Substitutions in a nanobody against Pseudomonas ribosomal protein L7/L12

A glutamate stands out at this site on Pseudomonas ribosomal protein L7/L12, placing a negative charge on an otherwise largely hydrophobic strand beside a helix end and its adjoining loop.

Target sequence: MHSDNPNYASENNLYAVWLDSVGPDLIAVIAAVRELTGLPFGDAKALVESAPVAIATEISKDTADWAKARLEQARAQASVRPS

Starting nanobody: AVQLQASGGGFVQPGGSLRLSCAASGFNFDLFSMGWFRQAPGKEREFVSAIGPGGGTTYYADSVKGRFTISRDNSKNTVYLQMNSLRAEDTATYYCAALLNGTRYTVAGMNYWGQGTQVTVSS

Co-folded model of the target and the binder:
Amino acid sequence: MHSDNPNYASENNLYAVWLDSVGPDLIAVIAAVRELTGLPFGDAKALVESAPVAIATEISKDTADWAKARLEQARAQASVRPS
Amino acid sequence: AVQLQASGGGFVQPGGSLRLSCAASGFNFDLFSMGWFRQAPGKEREFVSAIGPGGGTTYYADSVKGRFTISRDNSKNTVYLQMNSLRAEDTATYYCAALLNGTRYTVAGMNYWGQGTQVTVSS
């Protein structure tokens, strides 16, 4: 049990967007992740190839929903989860 | 082009206060954790504080807890470090840095770095 460590802050109102699976078009998903994050190609590719993976954590629901929609446009499976 | 521009450093007496700012551009600030690191002459760069993308989670090195407060304003793409009760040991160049998707705030792990701002606590 932790009580005074700020690294264990409440996550009830914070969200994560997950790339659950890449789907049929890896290049499109990499492009989507680059658009969402601004990462260089190699970093985005490495992240995408780690799926299932959180793309971002501790974000607002609106931001997570937006990111999920963009990943789904690339035909990936994505989800919004409590962070 | 990614830019992290830190400012607000200066000279201050022990017990004084300074507020650092770091303005970000060239990446999606809303998705990144932001952190402050510092480096004194002859020493390794060390973690000071970090804040998650939503602002709800903050992290502090033990040496600064209770004295420093990190915050962010996503509408201005800016992270701040309020430094109170400054000590000679806080003298360093302070660097802001950005990290996607993680809570492991190491020098090698950060995605982007700023050029830093000098803080000198006089004695």

All structures and effects on binding described here are computed predictions, not laboratory measurements. Residues are numbered sequentially along each chain, without an antibody numbering scheme.

At the start, binder G54, T57 and Y59 in CDR2 hydrogen-bond to that glutamate, target E58. CDR1 covers the helix end at target L36 and T37, while CDR3 reaches both strand and loop. Each trial is compared with the reference, the best design so far.

Trial 1. Is D30P+G54K harmful or helpful to the complex? Prediction: very harmful. In the reference, binder D30 in CDR1 grazes target I59, and G54 in CDR2 shares a backbone hydrogen bond with target E58. The variant cannot be placed reliably. Adding proline or replacing glycine could each distort a loop, but their effects are not separated here.

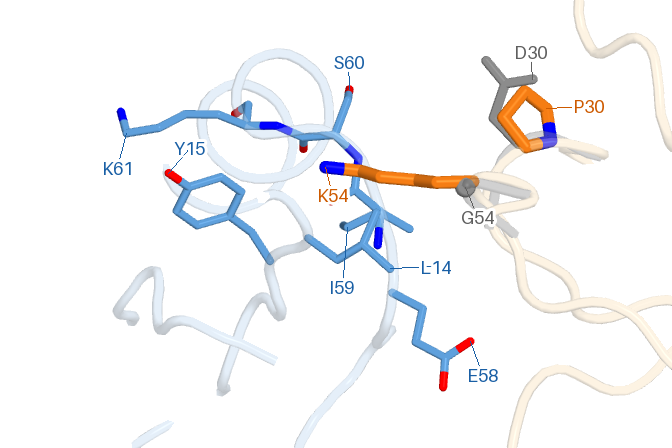
D30P+G54K laid onto the reference pose near target E58, I59 and S60, with old side chains gray, new ones orange and target residues blue. These views use one predicted model apiece and draw its polar contacts as dashes; only those that persist from model to model count as bonds in the text.

Trial 2. Is the effect of G54R on affinity positive, negative or null? Prediction: negative. With arginine, the binder has no dependable pose. Glycine's small size and flexibility may be what lets the CDR2 backbone approach target E58.

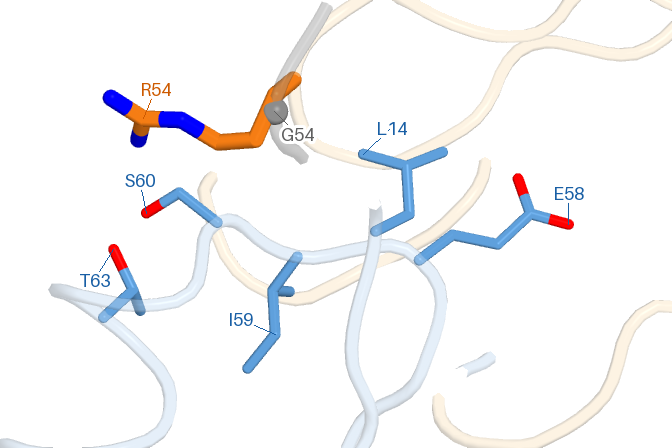
G54R with target L14, E58, I59, S60 and T63.

Trial 3. Say we put Y112S into the binder: gain, loss or no real change in binding? Prediction: a large loss. Binder Y112 in CDR3 hydrogen-bonds to the backbone of target G38, and the serine variant finds no convincing placement. Serine also has a hydroxyl, but is probably too short to reach the loop.

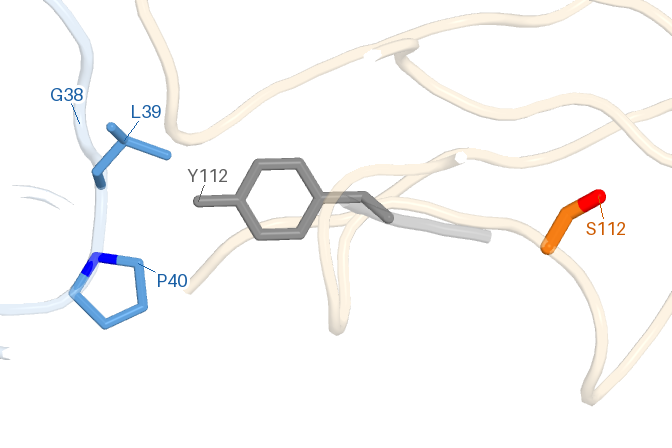
Y112S laid onto the reference pose beside target G38, L39 and P40.

Trial 4. Would I regret ordering N101D, binding-wise? Prediction: probably, as binding gets worse. Binder N101 in CDR3 hydrogen-bonds to the backbone of target A54 and rests against A54 and I55. Aspartate keeps only the A54 packing, and binder L31 loses target T37. The strand likely needs a hydrogen-bond donor, which aspartate's side chain lacks.

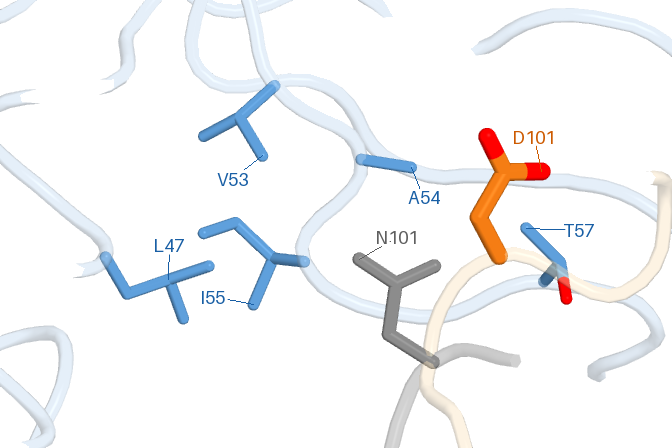
N101D with target V53, A54, I55 and T57.

Trial 5. Does N28F harm or help the complex? Prediction: it helps. Binder N28 in CDR1 hydrogen-bonds to the backbone of target L36 and leans on T37. Phenylalanine bonds to L36 through its own backbone and nestles against target L36, T63 and W66, plausibly burying more nonpolar surface. The pose shifts: binder V2 meets target G38, F27 meets target T37, and N101 bonds to target I55's backbone, while L31 and N101 stop packing against target T37 and A54, respectively. This variant becomes the reference.

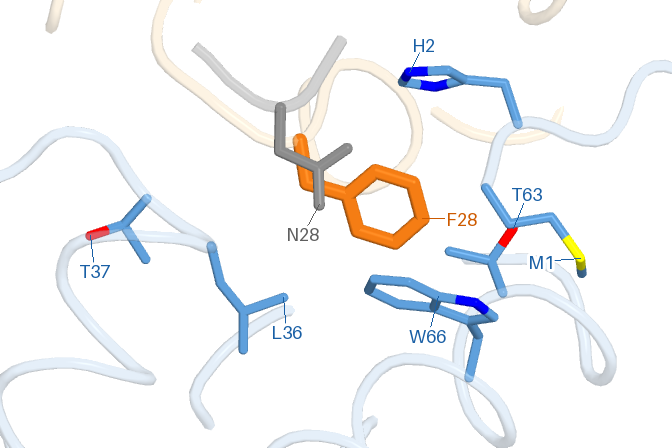
N28F with target L36, T37, T63 and W66.

Trial 6. Does L31D have a positive, negative or null effect on affinity? Prediction: strongly negative. Binder L31 in CDR1 sits among target L36, A56 and I59, and no reliable pose emerges with aspartate. Burying a charge in this hydrophobic patch is probably costly.

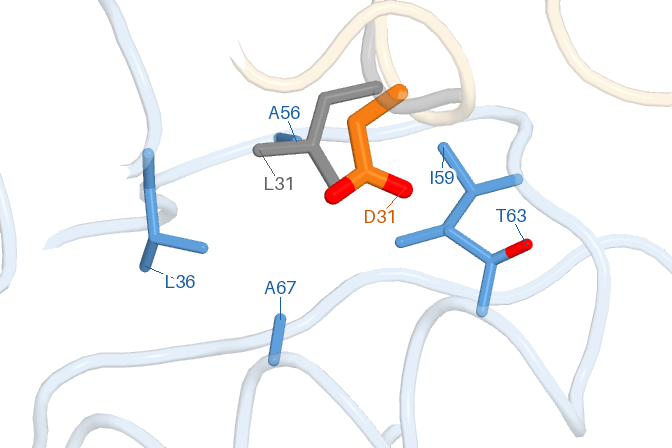
L31D laid onto the reference pose among target L36, A56 and I59.

Trial 7. Suppose the binder carries N101F: gain, loss or no real change? Prediction: a large loss. In the current reference, binder N101 hydrogen-bonds to the backbone of target I55 and T57. Phenylalanine lies against target A54 and I55 without those bonds, and binder L100 loses target A56. As with aspartate, the missing donor is a likely cause.

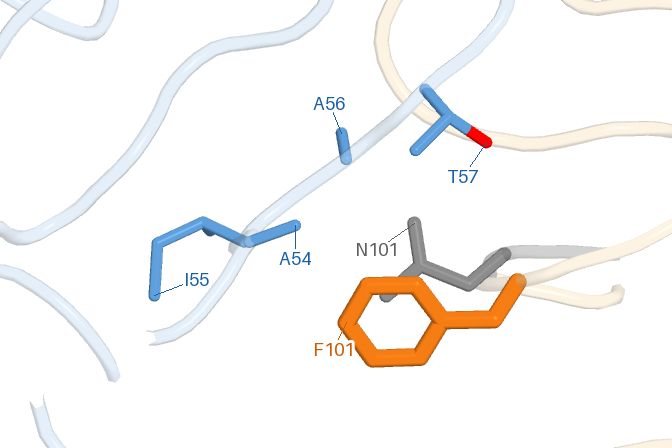
N101F with target A54, I55, A56 and T57.

Trial 8. Is L31F+Y112W an order I would regret? Prediction: probably, since binding gets much worse. Binder F31 keeps leucine's partners and adds target V17, I55, T63 and A67, while D30 gains a hydrogen bond to target T63. Binder W112 rests on target G38 and L39 but loses tyrosine's bonds to the backbone of T37, G38 and L39. That loss or crowding at position 31 could outweigh the added packing.

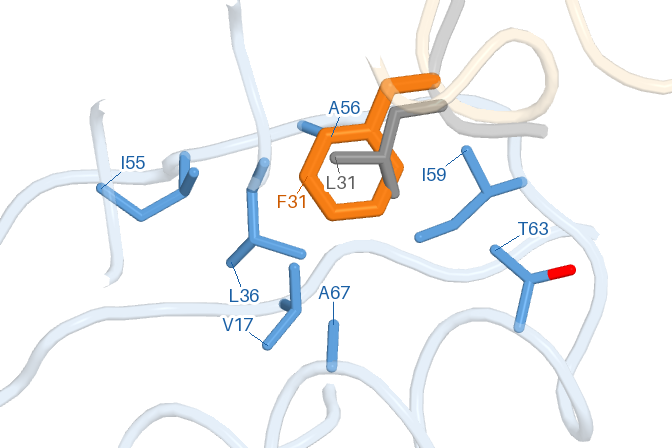
L31F with target V17, L36, I55, A56, I59, T63 and A67.

Trial 9. Is G56H harmful or helpful? Prediction: neither, roughly neutral. Binder G56 in CDR2 has no lasting target contact, and histidine only brushes target L14, suggesting a peripheral position. The reference keeps glycine.

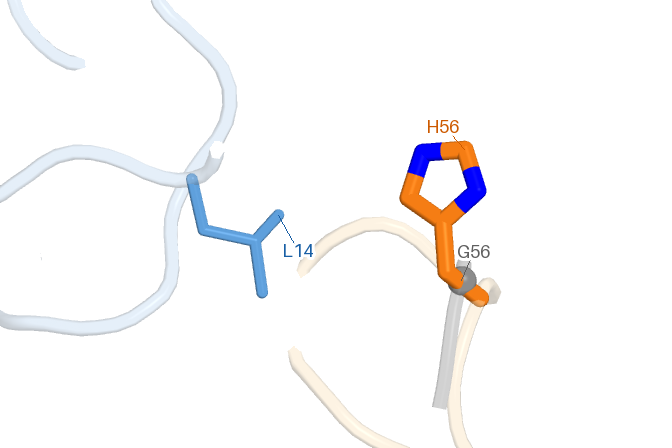
G56H with target L14.

Trial 10. Is the effect of D30S on affinity positive, negative or null? Prediction: negative. Both side chains lie against target T63, and binder L31 gains contact with that threonine too. The contacts do not explain the decline.

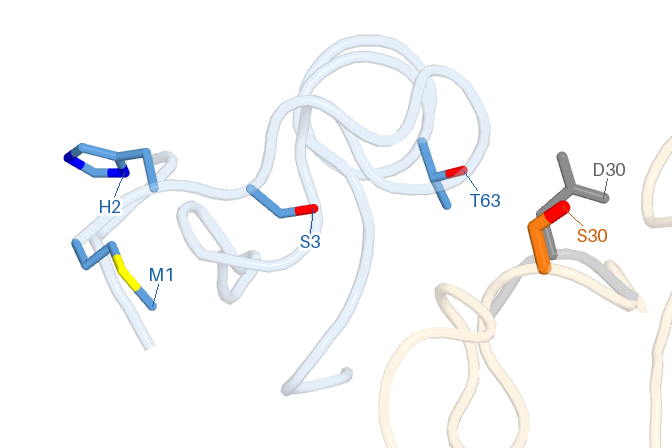
D30S with target M1, H2, S3 and T63.

Trial 11. Say we engineer T57S into the binder: gain, loss or no real change? Prediction: no real change. In the shifted pose, binder T57 no longer holds target E58, and serine finds no consistent partner either, so the lost methyl group seems to matter little. The reference keeps threonine.

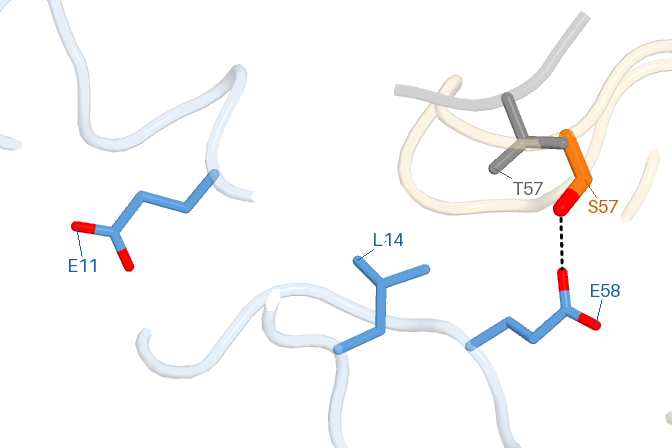
Binder T57S with target E11, L14 and E58.

Trial 12. Would I regret ordering F32Y+T57S? Prediction: probably, with binding far weaker. Binder F32 in CDR1 presses against target T37. Tyrosine adds a hydrogen bond to that residue's backbone, and binder S57 bonds to target E58, but binder V2 and F27 lose target G38 and T37. Since T57S alone is neutral, suspicion falls on the tyrosine hydroxyl, which may displace its neighbours.

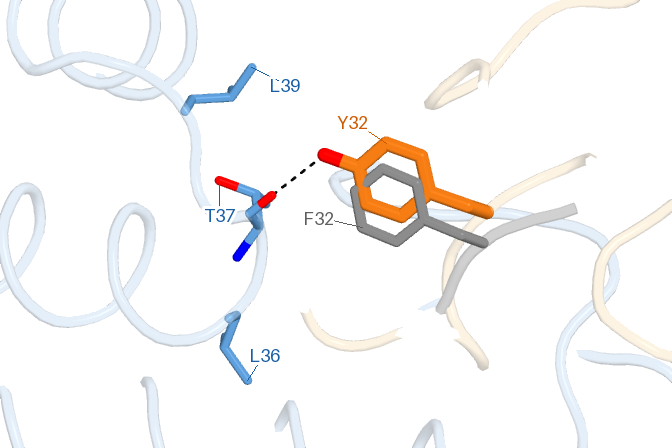
F32Y with target L36, T37 and L39.

Trial 13. Is D30G+T103R harmful or helpful to the complex? Prediction: helpful. Binder T103 in CDR3 only skims target E58, whereas arginine forms a salt bridge with it. Binder G30 trades aspartate's packing against target T63 for light contact with I59 and T63, and binder L31 now reaches T63. Charge pairing is a plausible explanation, though neither substitution is tested alone. Both enter the reference, joining N28F.

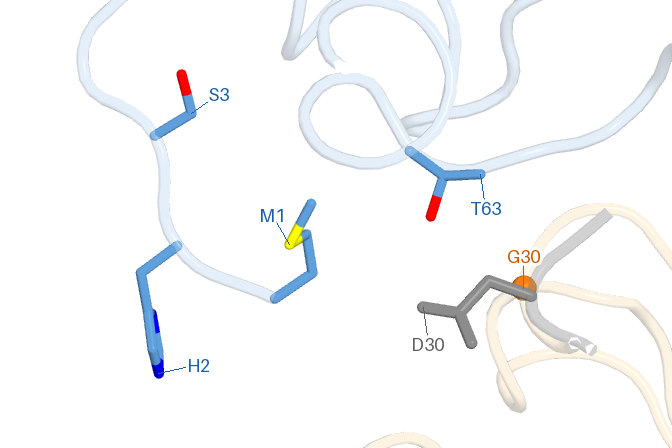
D30G with target M1, H2, S3 and T63.

Trial 14. Is F27G+G54R positive, negative or null for affinity? Prediction: strongly negative. Binder F27 in CDR1 rests on target T37, while glycine merely grazes E35 through G38. Binder R54 swaps glycine's faint contact with target E58 for packing against L14, I59 and S60. The pose shifts, and binder L31 and Y112 lose their packing against target T63 and G38. Either substitution could be responsible.

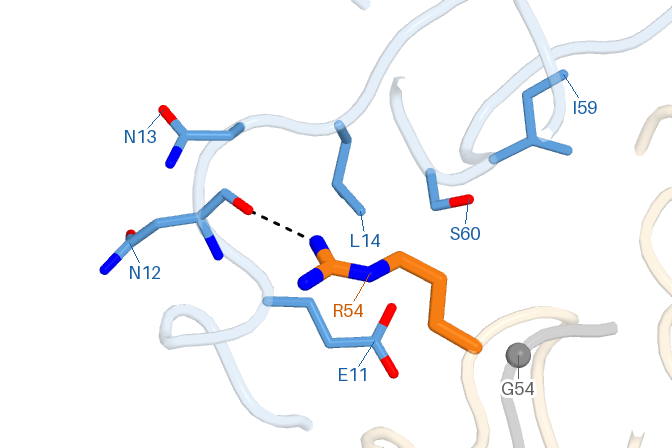
G54R with target L14, I59 and S60.

Trial 15. Say we introduce F32S+Y112L: gain, loss or no real change? Prediction: a large loss. The pair removes the ring that covers target T37 and the hydroxyl that bonds to the target backbone from T37 to L39. No trustworthy pose remains. This echoes Y112S, although F32S may contribute too.

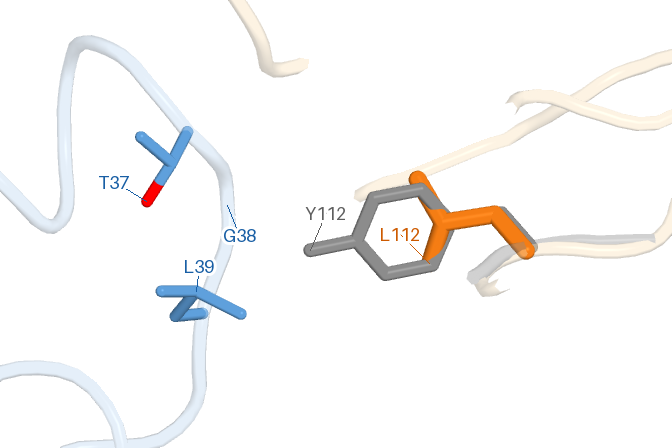
Y112L laid onto the reference pose beside target T37, G38 and L39.

Trial 16. Is F32T+N101G something I would regret ordering? Prediction: probably, because binding falls sharply. Binder F32's ring against target T37 is gone, as is the N101 amide that bonds to target I55 and T57. The variant's placement is uncertain, perhaps because helix end and strand are released together.

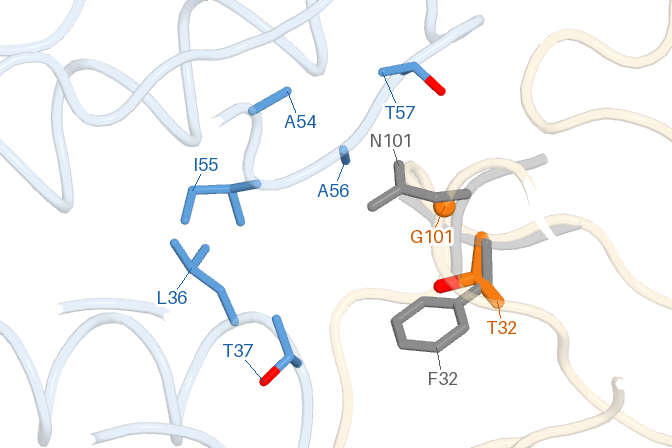
F32T+N101G laid onto the reference pose near target T37, I55, A56 and T57.

Trial 17. Does G26R harm or help the complex? Prediction: it harms it greatly. Binder G26 in CDR1 lightly touches target E35 and G38. Arginine finds no stable partner, and neighbouring F27 loses target T37. Glycine may permit a loop shape that positions that ring.

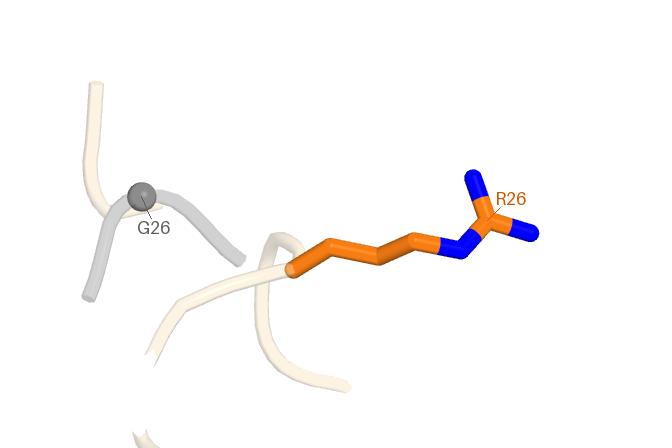
G26R, with the reference binder laid onto the new pose and no target residue close enough to draw.

Trial 18. Is the effect of F27L on affinity positive, negative or null? Prediction: strongly negative. Phenylalanine sits against target T37, while leucine only brushes E35, L36 and T37. Hydrophobicity alone seems insufficient, and the ring's reach or flat shape probably matters.

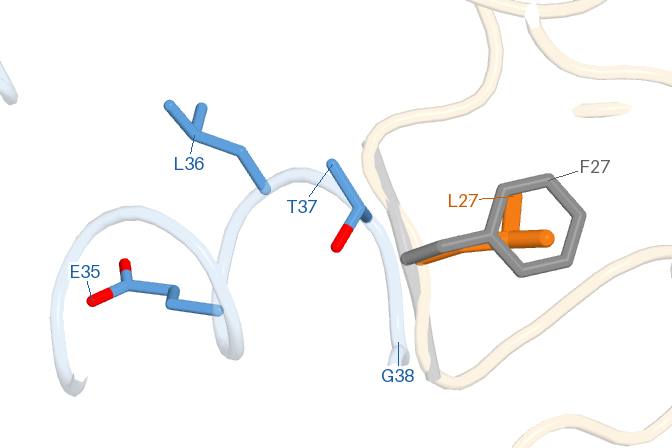
F27L with target E35, L36, T37 and G38.

The best design overall comes from trial 13 and carries N28F+D30G+T103R. It is predicted to bind far better than the start, with a confidently modelled interface.

Final sequence: AVQLQASGGGFVQPGGSLRLSCAASGFFFGLFSMGWFRQAPGKEREFVSAIGPGGGTTYYADSVKGRFTISRDNSKNTVYLQMNSLRAEDTATYYCAALLNGRRYTVAGMNYWGQGTQVTVSS

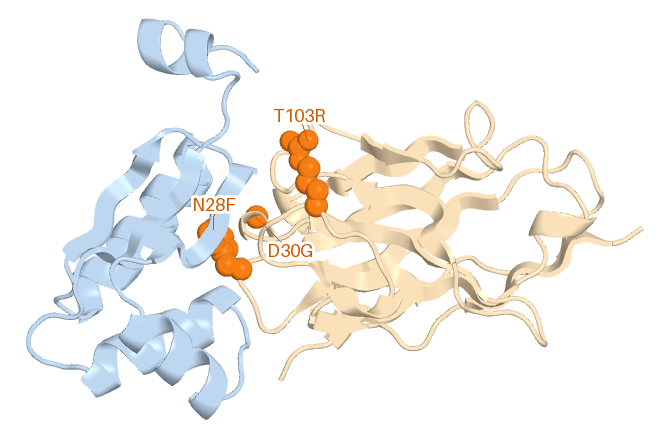
The whole final complex, with the target pale blue, the binder pale orange and side chains that differ from the start as orange spheres.

What does this target want from a binder? The predictions favor a hydrophobic CDR1, with F28 against target L36, T63 and W66, F27 and F32 on target T37, and L31 among target L36, A56 and I59. Binder V2, P53 and L100 add packing around them.

In CDR3, they favor polar groups that reach the target's backbone: the N101 amide along the strand and the Y112 hydroxyl at the loop. They also favor R103 opposite target E58, at least together with G30. Binder positions 56 and 57 tolerate the histidine and serine tried there.

The predictions disfavor a negative charge at binder position 31 or 101, arginine in place of G26 or G54, serine at 30, and smaller side chains at 27. Every variant that replaces F32, N101 or Y112 also fares worse, even when it makes new contacts.